Side-chain replacements in a nanobody designed against ArsD

The target is the arsenical resistance operon transcriptional repressor ArsD from Bacillota.

Target sequence: MENQTKTKIIVYGLKNDAPAQSGGCGCGPEGCGPQATMGEMYDEMVADLSGKMDNLEFEFIDVMENDLDDESEVVDLMKKEFPIPYVQINDKLRFYGGISSQAIYNDITKA

Starting nanobody, numbered sequentially along the chain: QVQLVESGGGLVQPGRSLRLSCAASGYTVSSHRHAWYRQAPGKQRELVASISSRGSTDYADSVKGRFTISRDNGKNTVYLQMNSLKPEDTAVYYCNVLYGLYWGQGTQVTVSS

All structures and outcomes described here come from prediction rather than measurement.

Trial 1 puts tyrosine in place of Leu98 in the binder's CDR3, and the variant is predicted to be a stronger binder than the starting design. Leucine lies against target Val63 and Met64, whereas tyrosine trades Val63 for Leu68 and Met78, suggesting that its ring suits this hydrophobic patch. Elsewhere, binder Ser31 gains a hydrogen bond to target Asp67, and binder Ser52 and the Ser53 backbone bond to target Asp70, although binder Tyr99 leaves target Val75. This variant becomes the parent sequence, the basis for further replacements.

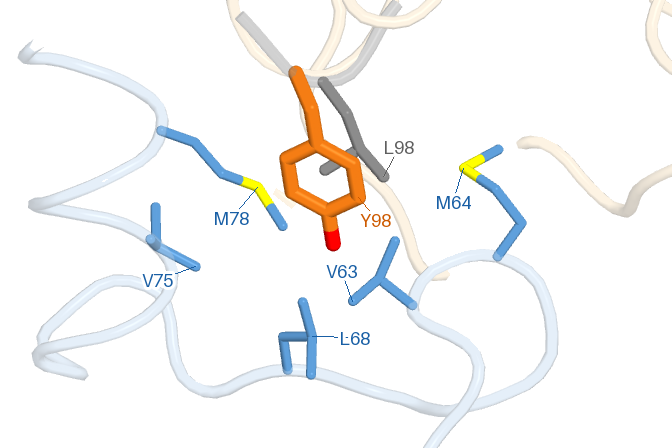
Tyrosine (orange) in place of Leu98 (gray), with target Val63, Met64, Leu68, Val75 and Met78 in blue. Each close-up shows one of several predicted models, with close polar atoms joined by dashes; the description keeps to bonds found in a majority of the models.

Trial 2 carries threonine in place of Arg33 in CDR1 and glutamate in place of Asp58 in CDR2, and is predicted to outperform the parent sequence. Neither original residue holds a steady contact. Thr33 only grazes target Asp70 and Val75, while Glu58 forms a salt bridge with target Lys79, plausibly because it reaches farther than aspartate. Their contributions cannot be separated, and both are carried forward.

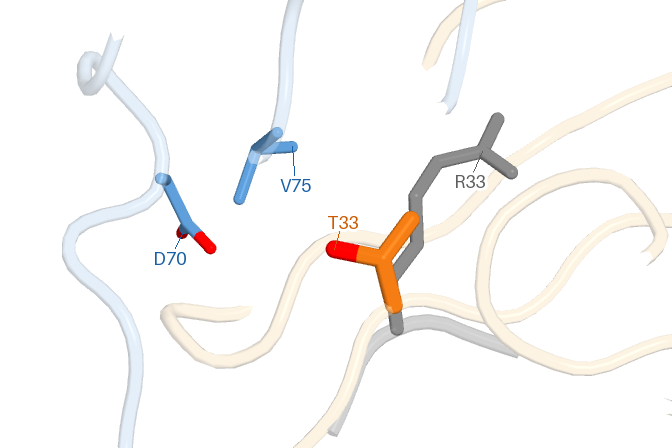
Threonine in place of Arg33, with target Asp70 and Val75.

In trial 3, the variant with arginine in place of Ser56 in CDR2 is expected to bind about as well as the parent sequence. Serine has no lasting contact, and arginine merely brushes target Glu71. Binder Arg54 meanwhile loses its salt bridge to that glutamate, perhaps offsetting any gain. The replacement is not kept.

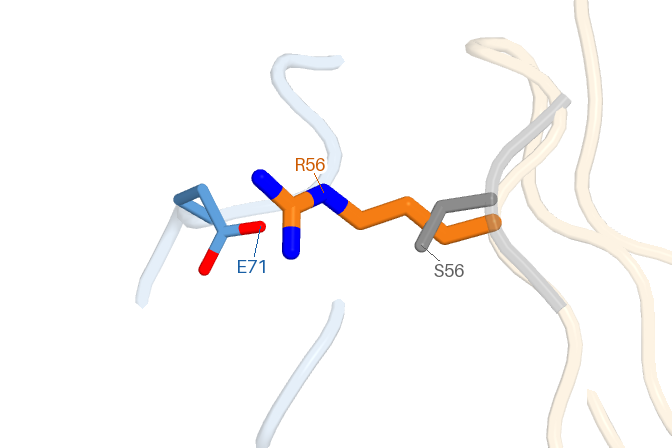
Arginine in place of Ser56, with target Glu71.

Trial 4 introduces asparagine in place of both His34 in CDR1 and Ser53 in CDR2, making the binder a much looser partner in the prediction. Ser53 hydrogen-bonds to target Asp70, while His34 has no steady partner on the target and may instead support the binder's own structure. The variant cannot be placed reliably, so contacts do not reveal which replacement is responsible. Neither is kept.

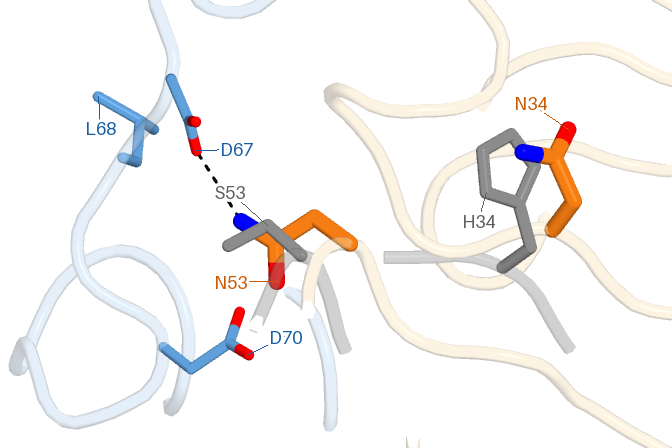
Asparagine in place of Ser53 and His34, with target Asp67, Leu68 and Asp70.

In trial 5, leucine in place of Tyr98 and asparagine in place of Tyr99 severely compromise predicted affinity. These CDR3 rings together cover target Met64, Leu68, Met78 and Lys79, and no dependable binding arrangement emerges without them. The smaller side chains probably supply too little packing surface, and the parent sequence stands.

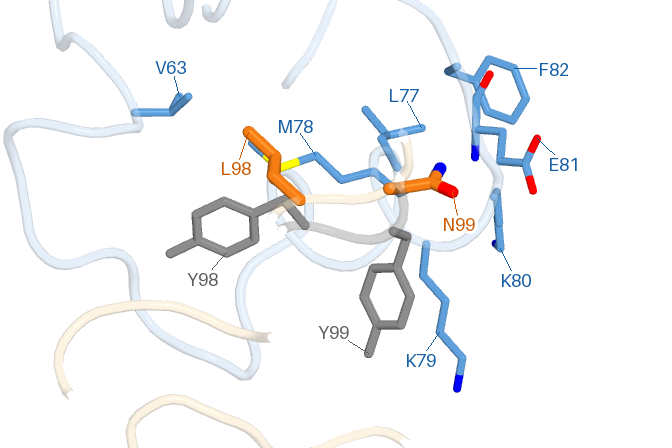
Leucine in place of Tyr98 and asparagine in place of Tyr99, overlaid on the parent pose near target Val63, Met78 and Lys79.

Trial 6 combines arginine in place of Ser56 with leucine in place of Tyr98, and the computed association is disfavored relative to the parent sequence. Arg56 gains a salt bridge to target Asp70, but binder Ser52 and Ser53 lose contacts with that residue. Leu98 touches target Val63 and Met78, giving up Met64 and Leu68. The new charge pair apparently cannot cover these losses, and the variant is dropped.

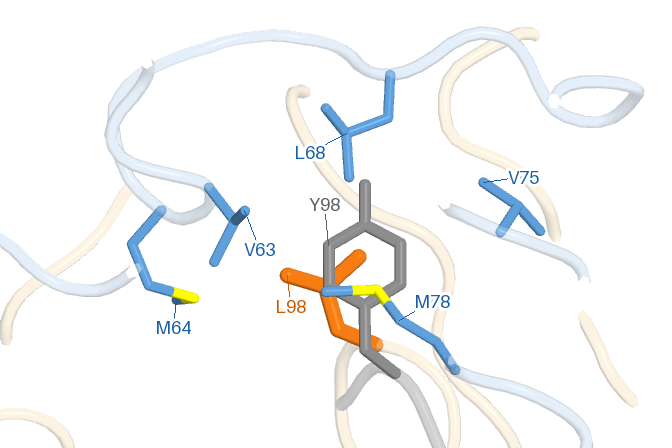
Leucine in place of Tyr98, with target Val63, Met64, Leu68 and Met78.

Trial 7, with phenylalanine in place of Tyr98, is predicted to give a far weaker binder. The ring keeps tyrosine's partners and adds target Val63 and Val75, yet binder Ser52 and the Ser53 backbone lose their hydrogen bonds to target Asp70. The tyrosine hydroxyl may favor an orientation that lets CDR2 engage, a benefit that extra hydrophobic contact does not seem to replace. Tyr98 stays.

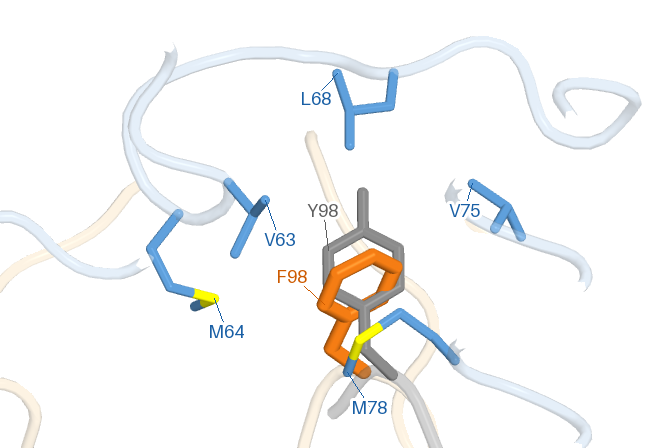
Phenylalanine in place of Tyr98, with target Val63, Met64, Leu68, Val75 and Met78.

Trial 8 carries tryptophan in place of Tyr98 and arginine in place of Leu101, and greatly underperforms the parent sequence in modelled binding. Leu101 in CDR3 normally rests among target Leu14, Met64 and Ile84, but this variant has no well-defined position on the target. A charge in that nonpolar patch, the bulkier ring at 98, or both could be responsible. Both are discarded.

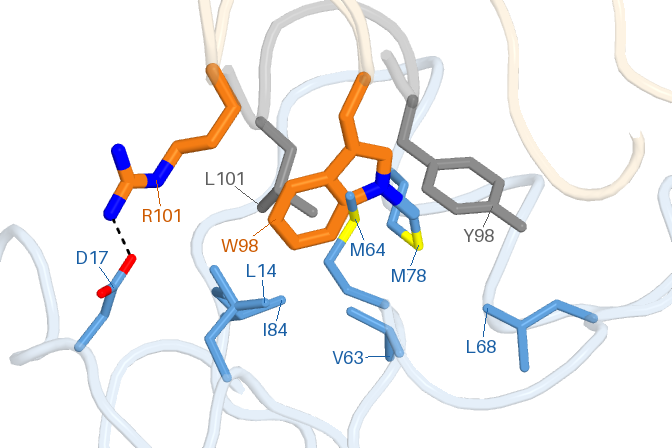
Tryptophan in place of Tyr98 and arginine in place of Leu101, with target Leu14, Met64, Met78 and Ile84.

In trial 9, the variant with arginine in place of Tyr99 is expected to bind far worse. Tyrosine lies against target Met78 and Lys79, and this replacement alone leaves no credible complex. Arginine presumably substitutes poorly for the ring and may be repelled by the lysine. Tyr99 is retained.

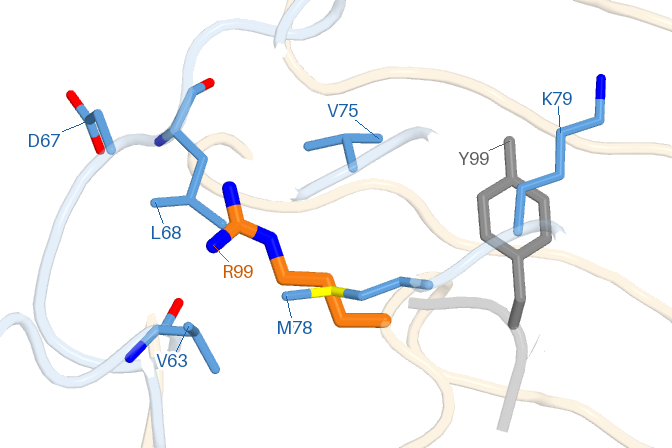
Arginine in place of Tyr99, overlaid on the parent pose near target Val75, Met78 and Lys79.

With leucine in place of Ser52 and tryptophan in place of Tyr98, trial 10 yields a much looser predicted partner. Leucine's side chain cannot reproduce the hydrogen bond from Ser52 to target Asp70, and tryptophan may crowd the patch around target Met64 and Met78. No reliable arrangement is available to test either explanation, and the parent sequence is unchanged.

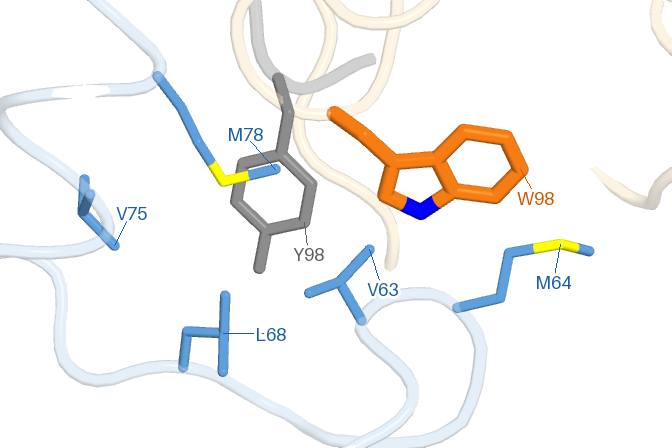
Tryptophan in place of Tyr98, with target Met64, Leu68 and Met78.

In trial 11, asparagine in place of Arg54 and glutamine in place of Glu58 sharply reduce computed affinity. Asn54 keeps a backbone hydrogen bond to target Asp70 but lacks arginine's salt bridges to Asp70 and Glu71. Gln58 no longer holds target Lys79, and binder Ser52 also loses its hydrogen bond. Charge pairing in CDR2 therefore appears important, though the cost of each replacement is unknown. Both charged residues stay.

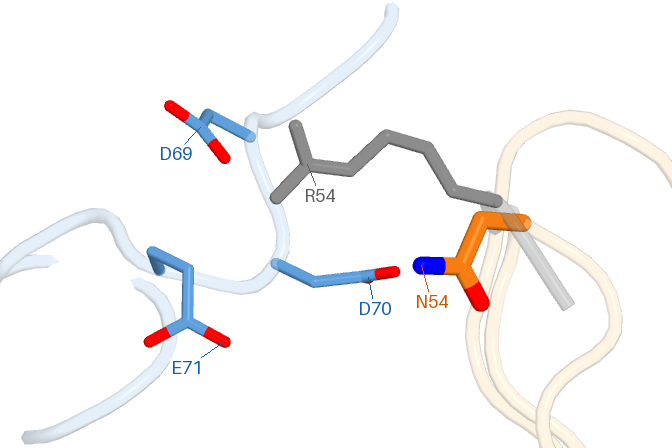
Asparagine in place of Arg54, with target Asp69, Asp70 and Glu71.

Trial 12 tests leucine in place of Tyr98 alone, and the predicted association is less favorable than that of the parent sequence. Leucine again exchanges target Met64 and Leu68 for Val63, while binder Ser52 and the Ser53 backbone release target Asp70. This could account for trial 6 and supports a link between position 98 and the seating of CDR2. The contacts do not explain why phenylalanine fares worse than leucine. Tyrosine is kept.

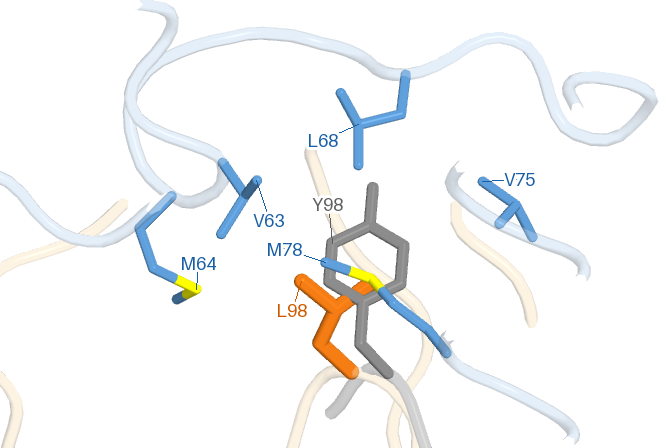
Leucine in place of Tyr98, with target Val63, Met64, Leu68 and Met78.

Trial 13 puts tyrosine in place of His32 and leucine in place of Tyr99, giving a far weaker binder by prediction. His32 in CDR1 rests on target Met64 and hydrogen-bonds to its backbone, a geometry that the longer tyrosine may not reproduce. Leucine also removes the ring beside target Met78 and Lys79. The variant's placement is too uncertain to assign new contacts, and it is set aside.

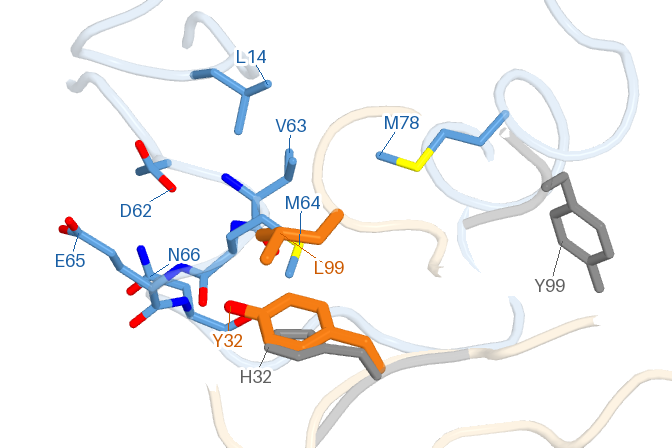
Leucine in place of Tyr99 and tyrosine in place of His32, overlaid on the parent pose near target Met64 and Met78.

Trial 14 carries asparagine in place of Ser53 and arginine in place of Ser56, and outperforms the parent sequence in predicted binding. Whereas serine bonds to target Asp70, Asn53 bonds to target Asp67 and the Leu68 backbone. Arg56 forms salt bridges with target Asp70 and Glu71, and binder Arg54 shifts its charge pairing to target Asp67. Hydrogen bonds from binder Ser31 and the Arg54 backbone are lost, but the arginines now spread across the acidic loop. Since Arg56 alone makes little difference in trial 3, Asn53 may enable this arrangement, although it is not tested singly. Both replacements enter the parent sequence.

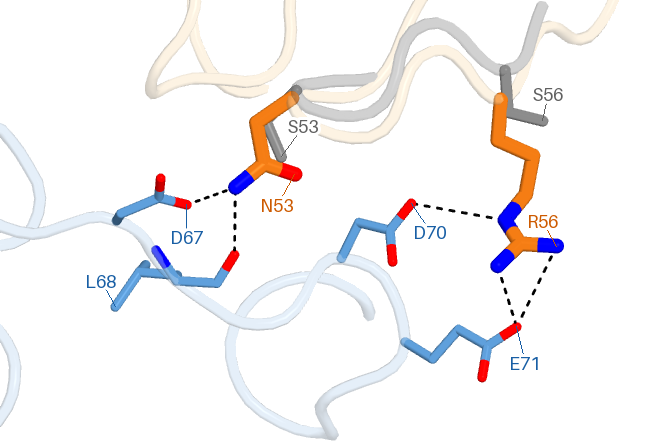
Asparagine in place of Ser53 and arginine in place of Ser56, with target Asp67, Leu68, Asp70 and Glu71.

In trial 15, histidine in place of Tyr99 and methionine in place of Leu101 severely compromise expected affinity. No trustworthy complex is obtained. The smaller, more polar histidine may cover target Met78 and Lys79 poorly, and flexible methionine may fit target Leu14, Met64 and Ile84 less snugly than leucine. Neither is adopted.

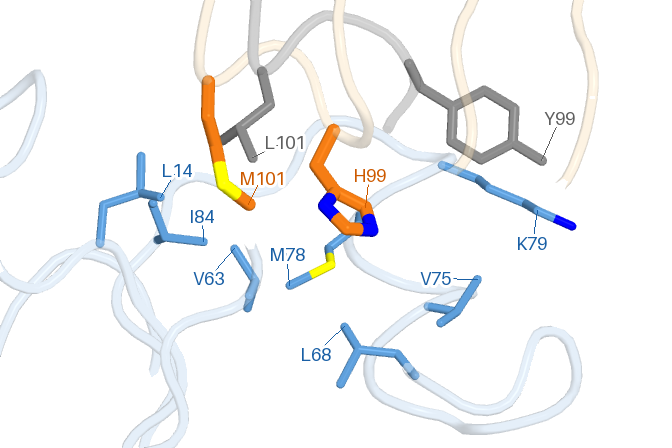
Methionine in place of Leu101 and histidine in place of Tyr99, with target Leu14, Met78, Lys79 and Ile84.

Trial 16, with arginine in place of Tyr27 and glycine in place of Arg56, produces a much looser modelled partner. One replacement removes a CDR1 ring from target Met64, and the other removes the side chain that pairs with target Asp70 and Glu71. Either loss could explain why the variant finds no settled position. The parent sequence stands.

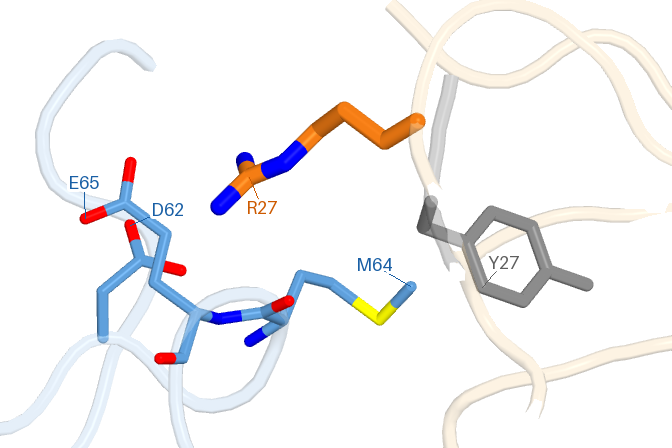
Arginine in place of Tyr27, overlaid on the parent pose near target Asp62, Met64 and Glu65.

In trial 17, leucine in place of His32 and tyrosine in place of Arg56 greatly lower predicted affinity. Leucine cannot make histidine's hydrogen bond to the target Met64 backbone, and uncharged tyrosine cannot form salt bridges with target Asp70 and Glu71. These are plausible causes only, as the new contacts cannot be modelled with confidence. The variant is dropped.

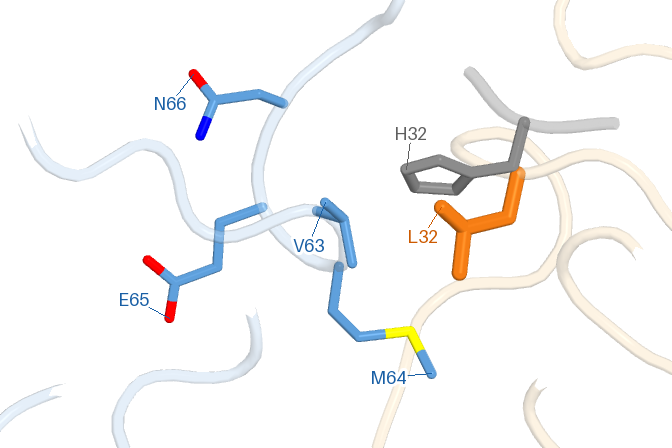
Leucine in place of His32, with target Val63, Met64, Glu65 and Asn66.

For trial 18, with serine in place of Thr33 and tyrosine in place of Ser52, the computed association is strongly disfavored relative to the parent sequence. Position 33 remains in only glancing contact. Tyr52 lies against target Asp70 and Val75 and hydrogen-bonds to Lys79, but loses serine's bond to Asp70. Although the CDR2 backbone gains hydrogen bonds, binder Arg54 and Arg56 lose salt bridges to target Asp67 and Asp70, respectively. The large ring may displace the loop, but its effect is not isolated. Neither replacement is kept.

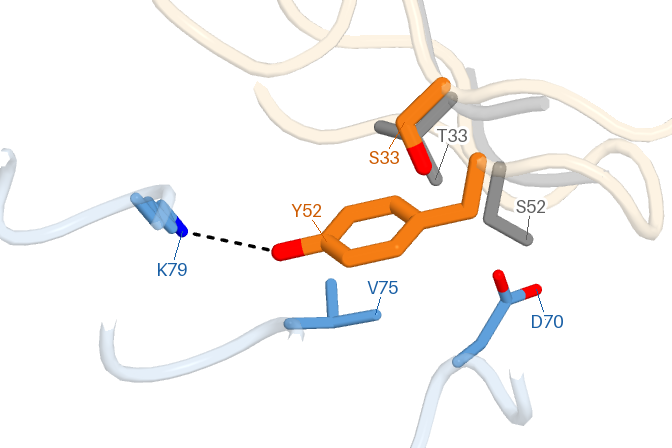
Tyrosine in place of Ser52 and serine in place of Thr33, with target Asp70, Val75 and Lys79.

The best design overall is that of trial 14, which differs from the start by Thr33, Asn53, Arg56, Glu58 and Tyr98. It is predicted to bind far better than the starting nanobody, with moderate confidence in the modelled interface.

Final sequence: QVQLVESGGGLVQPGRSLRLSCAASGYTVSSHTHAWYRQAPGKQRELVASISNRGRTEYADSVKGRFTISRDNGKNTVYLQMNSLKPEDTAVYYCNVYYGLYWGQGTQVTVSS

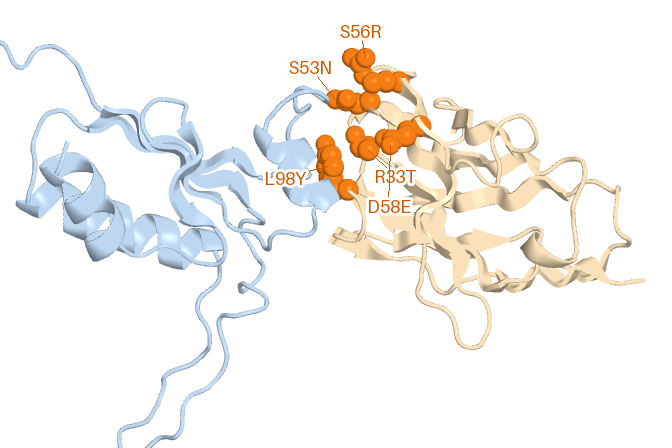
The final complex, with the target in pale blue, the binder in pale orange and side chains that differ from the start as orange spheres.

The predictions favor a binder that covers the target's hydrophobic surface and engages its acidic loop at the same time. Binder Tyr27, His32, Val97, Tyr98, Leu101 and Tyr102 gather around target Met64, with His32 bonding to its backbone and Tyr102 to target Asp17. Binder Tyr98 and Tyr99 cover target Met78. Tyrosine is preferred over leucine or phenylalanine at 98 and over arginine at 99, whereas support for keeping Tyr27, His32, His34 and Leu101 comes only from paired replacements.

In CDR2, the predictions favor a small hydrogen-bonding residue at 52, asparagine at 53 together with arginines at 54 and 56 facing target Asp67, Asp70 and Glu71, and glutamate at 58 opposite target Lys79. They disfavor variants that put charge on the hydrophobic surface, add bulk at 52 or 98, neutralize the CDR2 salt bridges, or gain nonpolar contact at the expense of bonds to the acidic loop.